A glutamate sits amid leucines, alanines and a tyrosine on a helix of this target, an RNA-binding protein from Bacteroidota. Facing it is a designed antibody Fv, which is mutated round by round, always from the best design so far. Structures and outcomes alike come from computer prediction, and nothing here is measured.

The target: MRRSKGQPIGEVIKELLKNYDITSKFNEAHIITSWDKLMGPSVTKYTVKIEVEKRILFVKLSNAALKQELSYARQKIKKMLNDEVGEEVLLDVRIY

The starting antibody: VH: EVQLQQSGPVLVKPGASVKISCKASGYYFDIFFMHWVRQSNGKSLEWIGRIALAEGQTSYKHNFKDKASLTVDKSSSTAYMELHSLTSEDSAVYYCARLADGYWGQGTTLTVSS VL: QAVVTQESALTTSPGETVTLTCRSSTGAITEDHSANWVQEKPDHLFTGLIAGTDYRFPGVPARFSGSLIGDKAALTITGAQTEDEAIYFCALLYDDYTVFGGGTKLTVL

Co-folded model of the target and the binder:
């Protein structure tokens, strides 16, 4: 049996998961704060809600024409935001 | 700051084709639509079509589907409109516009004369 | 396909408030049409003023405002100035096409 007096393997795994979660939340916050900078004042004006969940950026817009325009640019938006952070934080962008 | 710079005036004979360019300066070129509009003989504006700059999808007013072809070159930040089978009725000033953020090109005068 | 109608001409005086309207043949104009207002000044100078019914673009004077009034979109100029003499177009954005109105010539005397 590999039982030792040191830190149990379960505690090490929990510490690794905690550190991963903190890094993830920092990267998600960086994505959200970069939105205004990267998208410009017209898009920012109509942004009602913006959040990241399960590596998907959800953006609620109050302008239907802008929803349509940005829906054709979802992959470009994903790339712009991931490039700004320097990591592949987002897997998808959804405009509603 | 965004600026839309169009190619210069064009004089051609009936039956010709022309290609009008619209070069964007500034950042965020390809997240919006580029609209194309013409103004004939006075004050009316006629929407021709638009292209989604990110992925190249187009939509045209019905009467322009066989007249106009919209393309984009993302490497040069330039949108293009090619006009085919020109007649004197196509003489107008042609504009590119990003309606979502309010920028218009300076216009390209097209004269079709026999 | 929709027909968009505007007043052909309006006259106002410096300091007065004037409202230009935009109507759709398909029914009431809503936020979904994202009404746009564009100014044409002499020598074919086109400038966007308003998008999405009421969003004034950066650099557009605060005297310009957009709204919905009843079934119409409206552009209001509060305290008109002589340099506001221009042609004003509205545009309505539908799913896969855009329609421009005929334009309103505003004279400021």
């Amino acid at each position: 049996m590999r039982r030792s007096k040191g830190q149990p393997i379960g505690e090490v795994i929990k510490e690794l998961l905690k550190n991963y979660d903190i890094t993830s939340k920092f990267n998600e916050a960086h994505i959200i704060t970069s939105w205004d900078k990267l998208m410009g004042p017209s898009v920012t004006k109509y942004t009602v809600k913006i959040e990241v969940e399960k590596r998907i950026l959800f953006v609620k817009l109050s302008n239907a024409a802008l929803k349509q325009e940005l829906s054709y640019a979802r992959q470009k938006i994903k790339k712009m935001l991931n490039d700004e952070v320097g990591e592949e934080v987002l897997l998808d962008v959804r405009i509603y | 700051e965004v600026q839309l710079q169009q190619s210069g005036p064009v004089l051609v004979k009936p039956g010709a084709s022309v290609k009008i360019s619209c070069k964007a300066s500034g950042y965020y070129f390809d997240i919006f639509f580029m609209h194309w509009v013409r103004q004939s003989n006075g004050k009316s504006l006629e929407w021709i079509g638009r292209i989604a700059l990110a992925e190249g999808q187009t939509s045209y007013k019905h009467n322009f589907k066989d007249k106009a072809s919209l393309t984009v070159d993302k490497s040069s930040s330039t949108a293009y409109m090619e006009l085919h089978s020109l007649t004197s009725e196509d003489s107008a000033v042609y504009y590119c516009a990003r309606l979502a953020d309010g920028y218009w090109g300076q216009g390209t005068t097209l004269t079709v004369s026999s | 396909q929709a027909v968009v109608t505007q007043e052909s001409a309006l006259t106002t005086s410096p300091g007065e408030t004037v409202t230009l309207t935009c109507r759709s043949s398909t029914g009431a104009i809503t936020e979904d049409h994202s009404a746009n207002w564009v100014q044409e000044k002499p020598d074919h100078l086109f400038t966007g003023l308003i998008a999405g019914t009421d969003y004034r673009f950066p650099g557009v004077p605060a005297r310009f405002s957009g709204s919905l009034i009843g079934d119409k979109a409206a552009l209001t100029i509060t305290g008109a100035q002589t340099e506001d003499e221009a042609i004003y177009f509205c545009a309505l954005l539908y799913d896969d096409y855009t329609v421009f109105g005929g334009g309103t010539k505003l004279t400021v005397l």

Numbering runs sequentially along each chain. Antibody residues are marked heavy-chain or light-chain, and unmarked residues belong to the target.

## Round 1: Moving a branch

What does heavy-chain I31L do in CDR-H1? It is predicted to stabilize the complex, and it is kept. Isoleucine rests against M39 and A73, while leucine holds on to M39 and reaches I77 and M80, suggesting that its shape better suits this hydrophobic patch. Heavy-chain H35 also gains a hydrogen bond to the glutamate, E69.

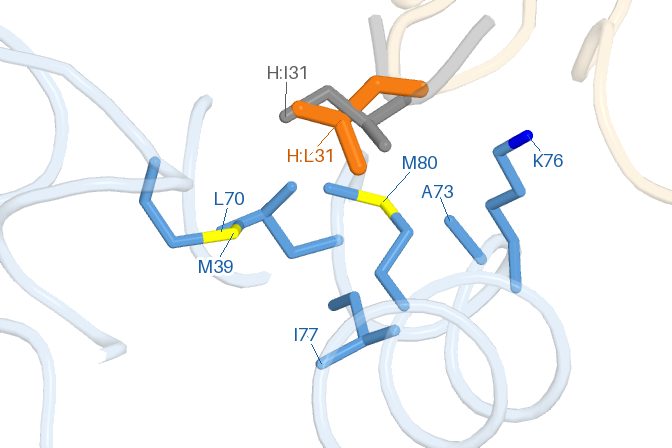
Heavy-chain I31L near M39, A73, I77 and M80, with the old side chain gray, the new one orange and target residues blue. Throughout, dashed lines are the polar contacts of just the one model drawn; only those that persist from model to model count as bonds in the text.

## Round 2: Arginine to leucine

How does heavy-chain R50L fare in CDR-H2? The mutant is expected to be a far weaker binder. Arginine only grazes Y72, and leucine finds no lasting contact. Heavy-chain F32 loses V43 and L70, so the arginine may help position the neighboring loop.

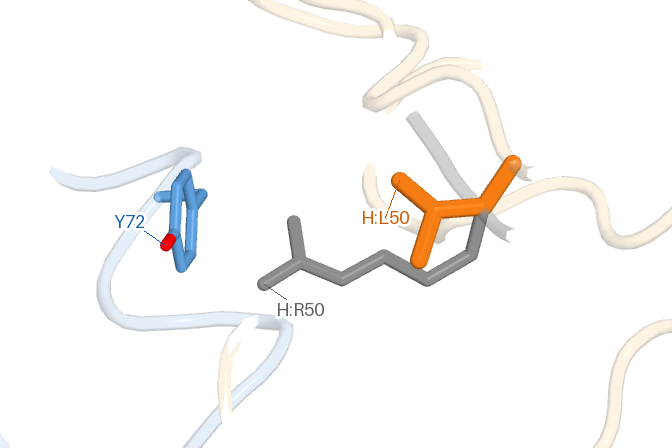
Heavy-chain R50L beside Y72.

## Round 3: Hydroxyls in and out

What about heavy-chain L31T with light-chain Y55F in CDR-L2? The pair is predicted to destabilize the complex. Small, polar threonine merely brushes the patch leucine occupied. Phenylalanine retains the tyrosine's contacts with S42, K45 and Y46 and adds P41, making threonine the likelier cause.

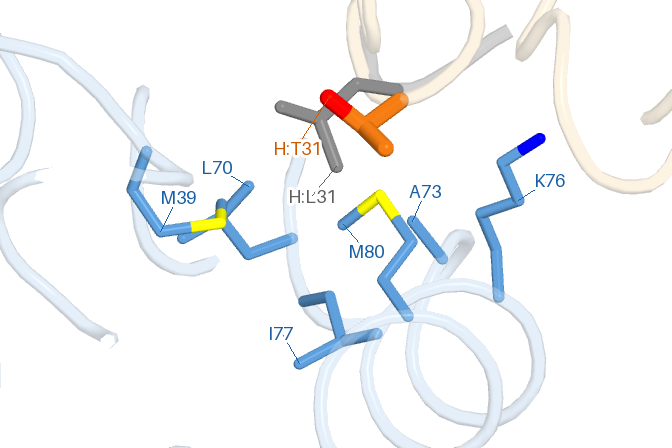
Heavy-chain L31T among M39, A73, I77 and M80.

## Round 4: Along CDR-L1

What follows from light-chain E31D and S34Y? A weaker binder is expected. Aspartate makes a backbone hydrogen bond with N63, but tyrosine trades serine's bond to N63 for packing against Y46. Light-chain A51 loses its backbone bond to Y46, perhaps through crowding.

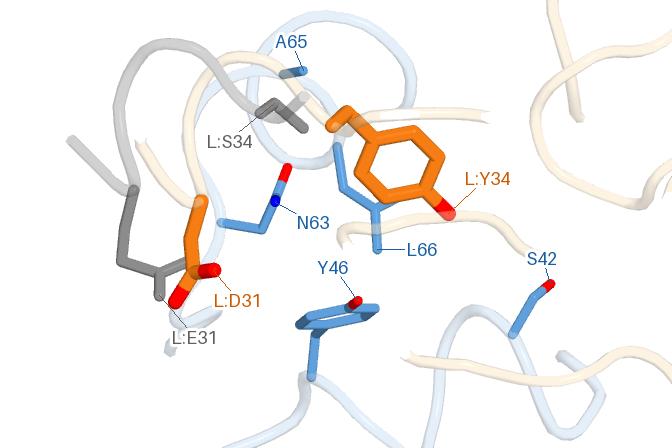
Light-chain S34Y and E31D near Y46, N63 and A65.

## Round 5: One larger, one smaller

How do light-chain G52N in CDR-L2 and L93V in CDR-L3 combine? They are predicted to destabilize the complex. Glycine's backbone hydrogen-bonds to Y46, whereas asparagine bonds to both Y46 and N63. However, light-chain S34 loses its own bond to N63 and the shorter valine gives up A64, which may outweigh the gain.

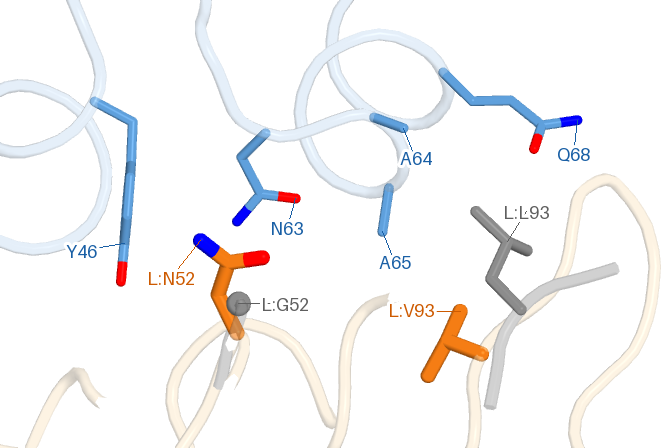
Light-chain G52N and L93V with Y46, N63, A64 and A65.

## Round 6: Proline and glutamate

What happens with light-chain D32P and G52E? This design is expected to be a much weaker binder. Proline drops aspartate's faint contact with A64, while glutamate engages N63 and A64 in place of glycine's bond to Y46. The antibody shifts its pose, possibly because adding proline and removing glycine both restrict the backbone.

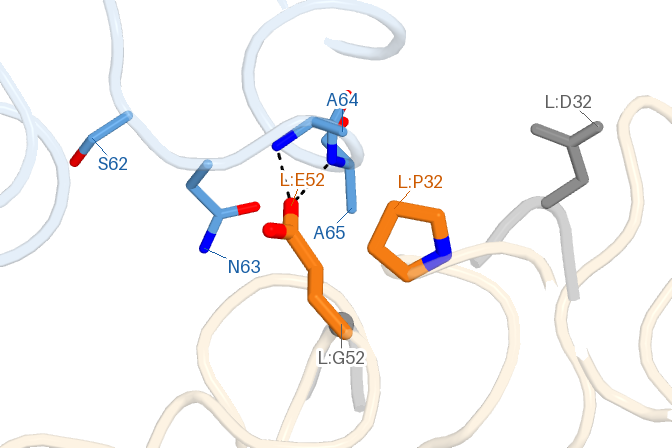
Light-chain G52E and D32P near N63 and A64, with the old binder laid onto the new pose.

## Round 7: A shorter acid

Does heavy-chain E55D in CDR-H2 matter? Yes, it is predicted to destabilize the complex. Glutamate lies against Y72, which aspartate hardly reaches. With the charge unchanged, length probably makes the difference.

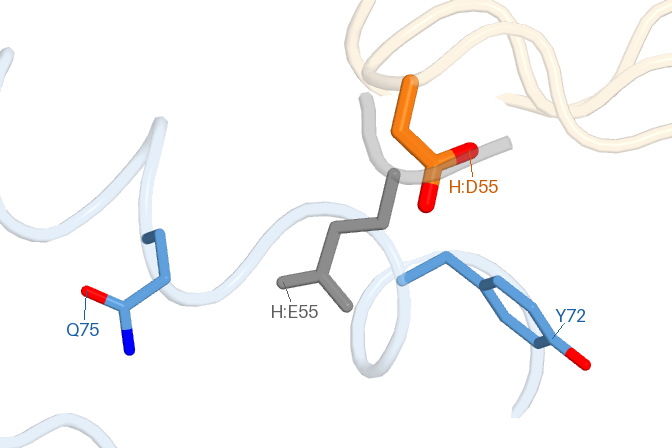
Heavy-chain E55D beside Y72 and Q75.

## Round 8: Neighbors in CDR-H1

What if heavy-chain D30F accompanies the reversion L31I? The result is expected to be a weaker binder. Phenylalanine still touches K76 but cannot replace aspartate's salt bridge to it. Isoleucine gives up I77 and M80, undoing round 1, so the salt bridge's separate worth is unclear.

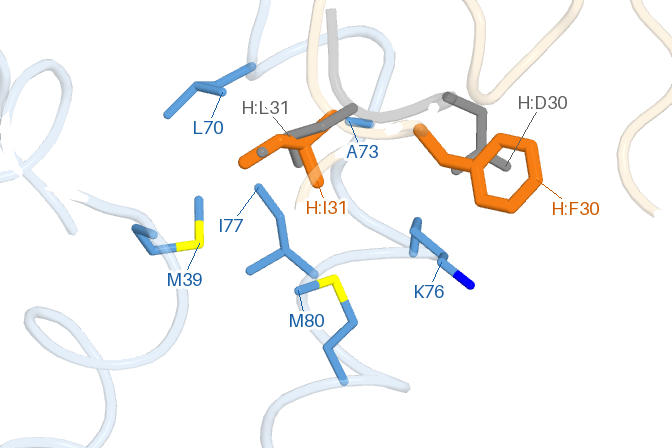
Heavy-chain L31I and D30F near M39, K76, I77 and M80.

## Round 9: Two aromatic rings

Where do light-chain P58Y and L93F lead? They are predicted to destabilize the complex. Neither proline nor tyrosine stays in contact with the target. Phenylalanine keeps leucine's contact with A65 but loses A64, perhaps because a rigid ring fits these alanines less well.

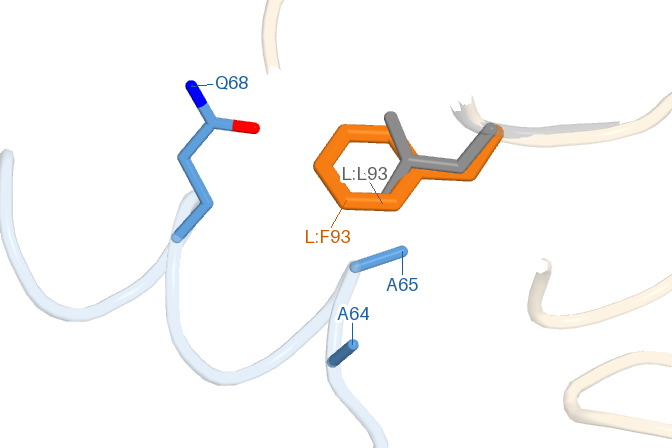
Light-chain L93F beside A64, A65 and Q68.

## Round 10: Lysine and leucine

What comes of heavy-chain Y28K and F33L? A far weaker binder is expected. The original tyrosine touches M80, and the phenylalanine spans Q68, E69 and Y72. Losing those rings plausibly costs packing, but the mutant cannot be placed reliably enough to tell.

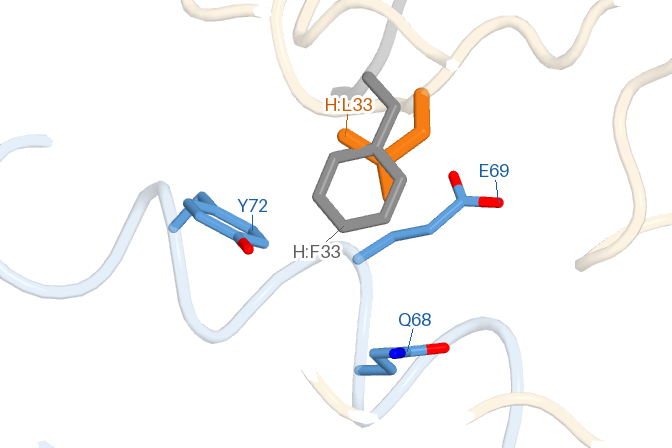
Heavy-chain F33L with Q68, E69 and Y72.

## Round 11: Redistributing bulk

How about heavy-chain Q57A in CDR-H2 and A100I in CDR-H3? Together they are predicted to stabilize the complex, and both carry forward. The new alanine preserves glutamine's contact with Y72. Isoleucine settles against A65, L66 and E69, where the old alanine only skimmed the surface. Filling that space is a likely explanation, though neither mutation is tested alone.

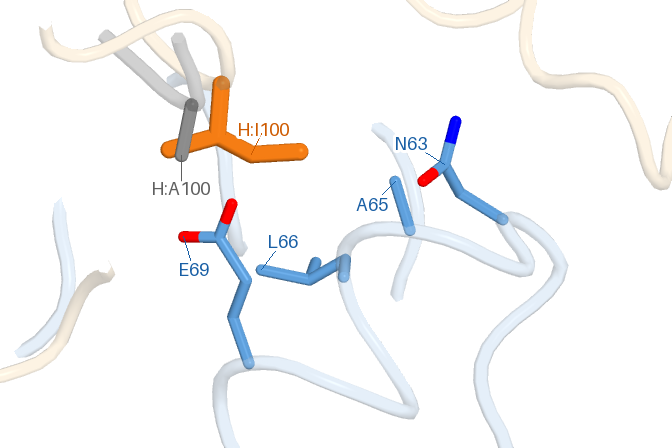
Heavy-chain A100I near N63, A65, L66 and E69.

## Round 12: Leucine and glycine

What do heavy-chain H35L and R50G bring? They are predicted to destabilize the complex severely. Histidine lightly touches E69 and arginine Y72, and the mutant's pose is uncertain. Such slight contacts do not explain so large an effect.

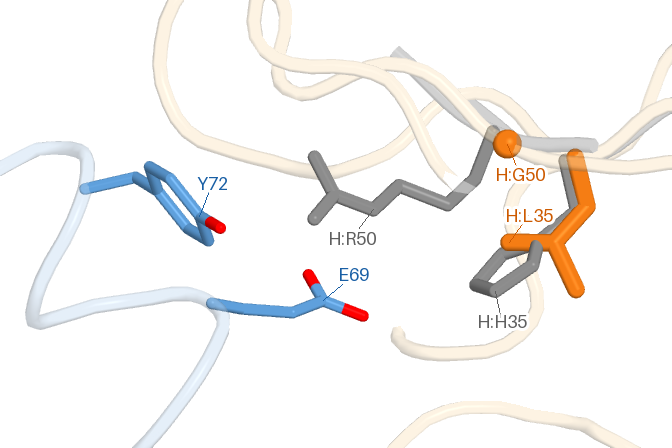
Heavy-chain H35L and R50G with E69 and Y72.

## Round 13: Changing charge

How does the design respond to heavy-chain D30N and L31R? It is expected to be a much weaker binder. No dependable pose emerges, but the mutations remove the charge that pairs with K76 and put a positive one where leucine meets M39 and M80, both plausible costs.

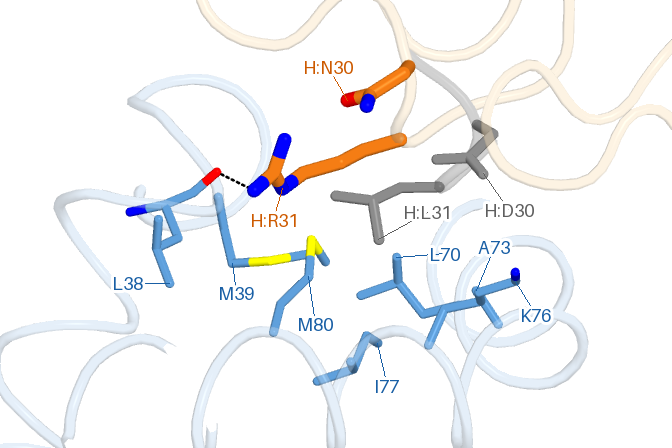
Heavy-chain L31R and D30N near M39, K76 and M80.

## Round 14: Two tryptophans

And heavy-chain L31W with E55W? This pair is predicted to destabilize the complex greatly. Tryptophan may be too bulky for leucine's place by M39 and M80, or glutamate's by Y72, but the modelled arrangement is too doubtful to say.

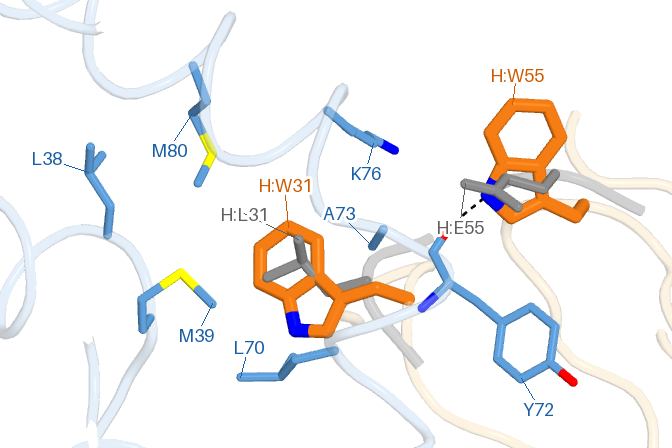
Heavy-chain L31W and E55W with M39, Y72 and M80.

## Round 15: Two histidines

What changes with heavy-chain F32H and F33H? The antibody is expected to be a far weaker binder. The first histidine exchanges packing against V43, L66 and L70 for a hydrogen bond to E69. The second keeps E69 and Y72 but loses Q68. A polar bond seems poor compensation for that hydrophobic contact.

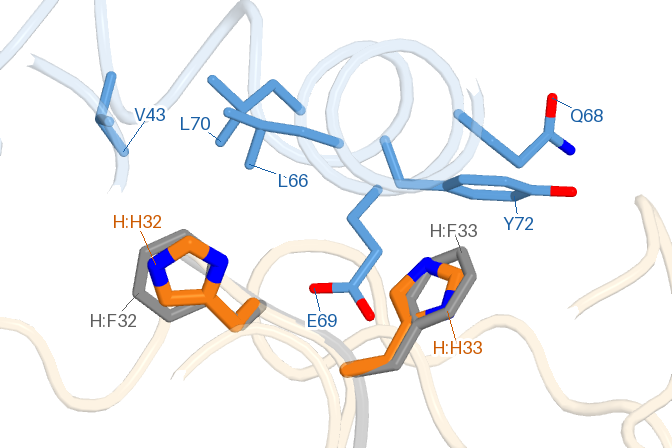
Heavy-chain F33H and F32H among V43, L66, Q68, E69, L70 and Y72.

## Round 16: Two basic side chains

What is the effect of light-chain Y55K and L93R? A stronger binder is expected, and both are kept. Lysine retains tyrosine's contacts with K45 and Y46, though not S42. Arginine covers A64 and A65 as leucine did, and adds a hydrogen bond to Q68. Light-chain D96 also bonds to Q68, and light-chain S34 to the backbone of A65. This network may explain the pair's gain.

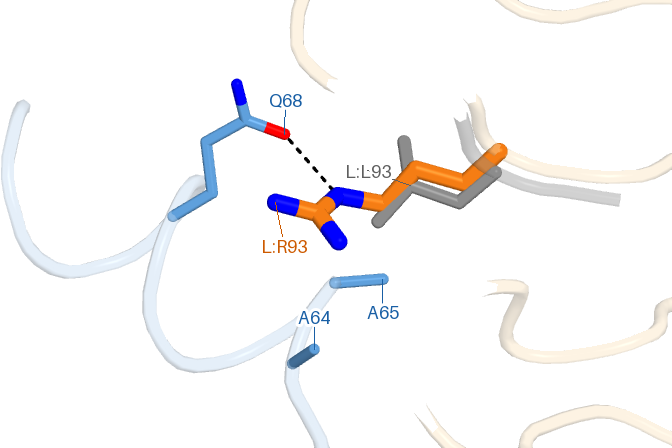
Light-chain L93R beside A64, A65 and Q68.

## Round 17: Glutamine and isoleucine

How do heavy-chain Y28Q and R50I turn out? They are predicted to destabilize the complex sharply. In the best design so far, the tyrosine hydrogen-bonds to the backbone of L38 and the arginine to Y72. Glutamine only brushes L38 and its neighbors, isoleucine has no steady partner, and light-chain D95 and D96 lose their bonds to Q68.

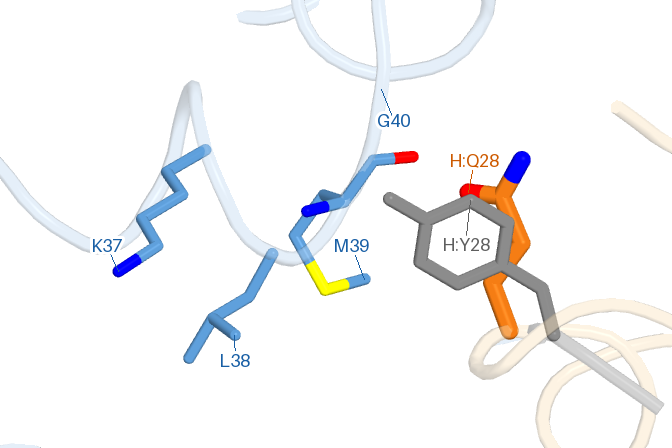
Heavy-chain Y28Q near K37, L38, M39 and G40.

## What this target wants

The best design overall comes from round 16 and is expected to be a far stronger binder than the start. It carries heavy-chain I31L, Q57A and A100I, plus light-chain Y55K and L93R.

Its sequence: VH: EVQLQQSGPVLVKPGASVKISCKASGYYFDLFFMHWVRQSNGKSLEWIGRIALAEGATSYKHNFKDKASLTVDKSSSTAYMELHSLTSEDSAVYYCARLIDGYWGQGTTLTVSS VL: QAVVTQESALTTSPGETVTLTCRSSTGAITEDHSANWVQEKPDHLFTGLIAGTDKRFPGVPARFSGSLIGDKAALTITGAQTEDEAIYFCALRYDDYTVFGGGTKLTVL

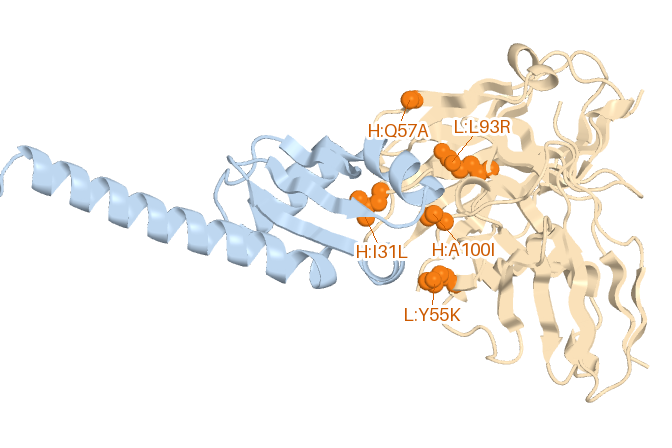
The final complex, with the target pale blue, the binder pale orange and side chains that differ from the start as orange spheres.

The predictions favor a hydrophobic center built from the heavy chain: leucine at 31 against M39, phenylalanine at 32 against V43, L66 and L70, phenylalanine at 33 across Q68, E69 and Y72, and isoleucine at 100 by A65 and L66.

Around it, they favor side chains that combine reach with polar ends: heavy-chain Y28 at L38, heavy-chain D30 at K76, heavy-chain R50 and E55 at Y72, light-chain K55 along K45 and Y46, and light-chain R93 reaching Q68. Only heavy-chain positions 31, 50 and 55 are tested singly, so the other preferences are less certain.

They argue against replacing heavy-chain R50 or the CDR-H1 aromatics at 28, 32 and 33, shortening heavy-chain E55, putting polar or very large residues at heavy-chain 31, and enlarging light-chain G52 or S34. New hydrogen bonds look most useful when the existing packing and bonds survive alongside them.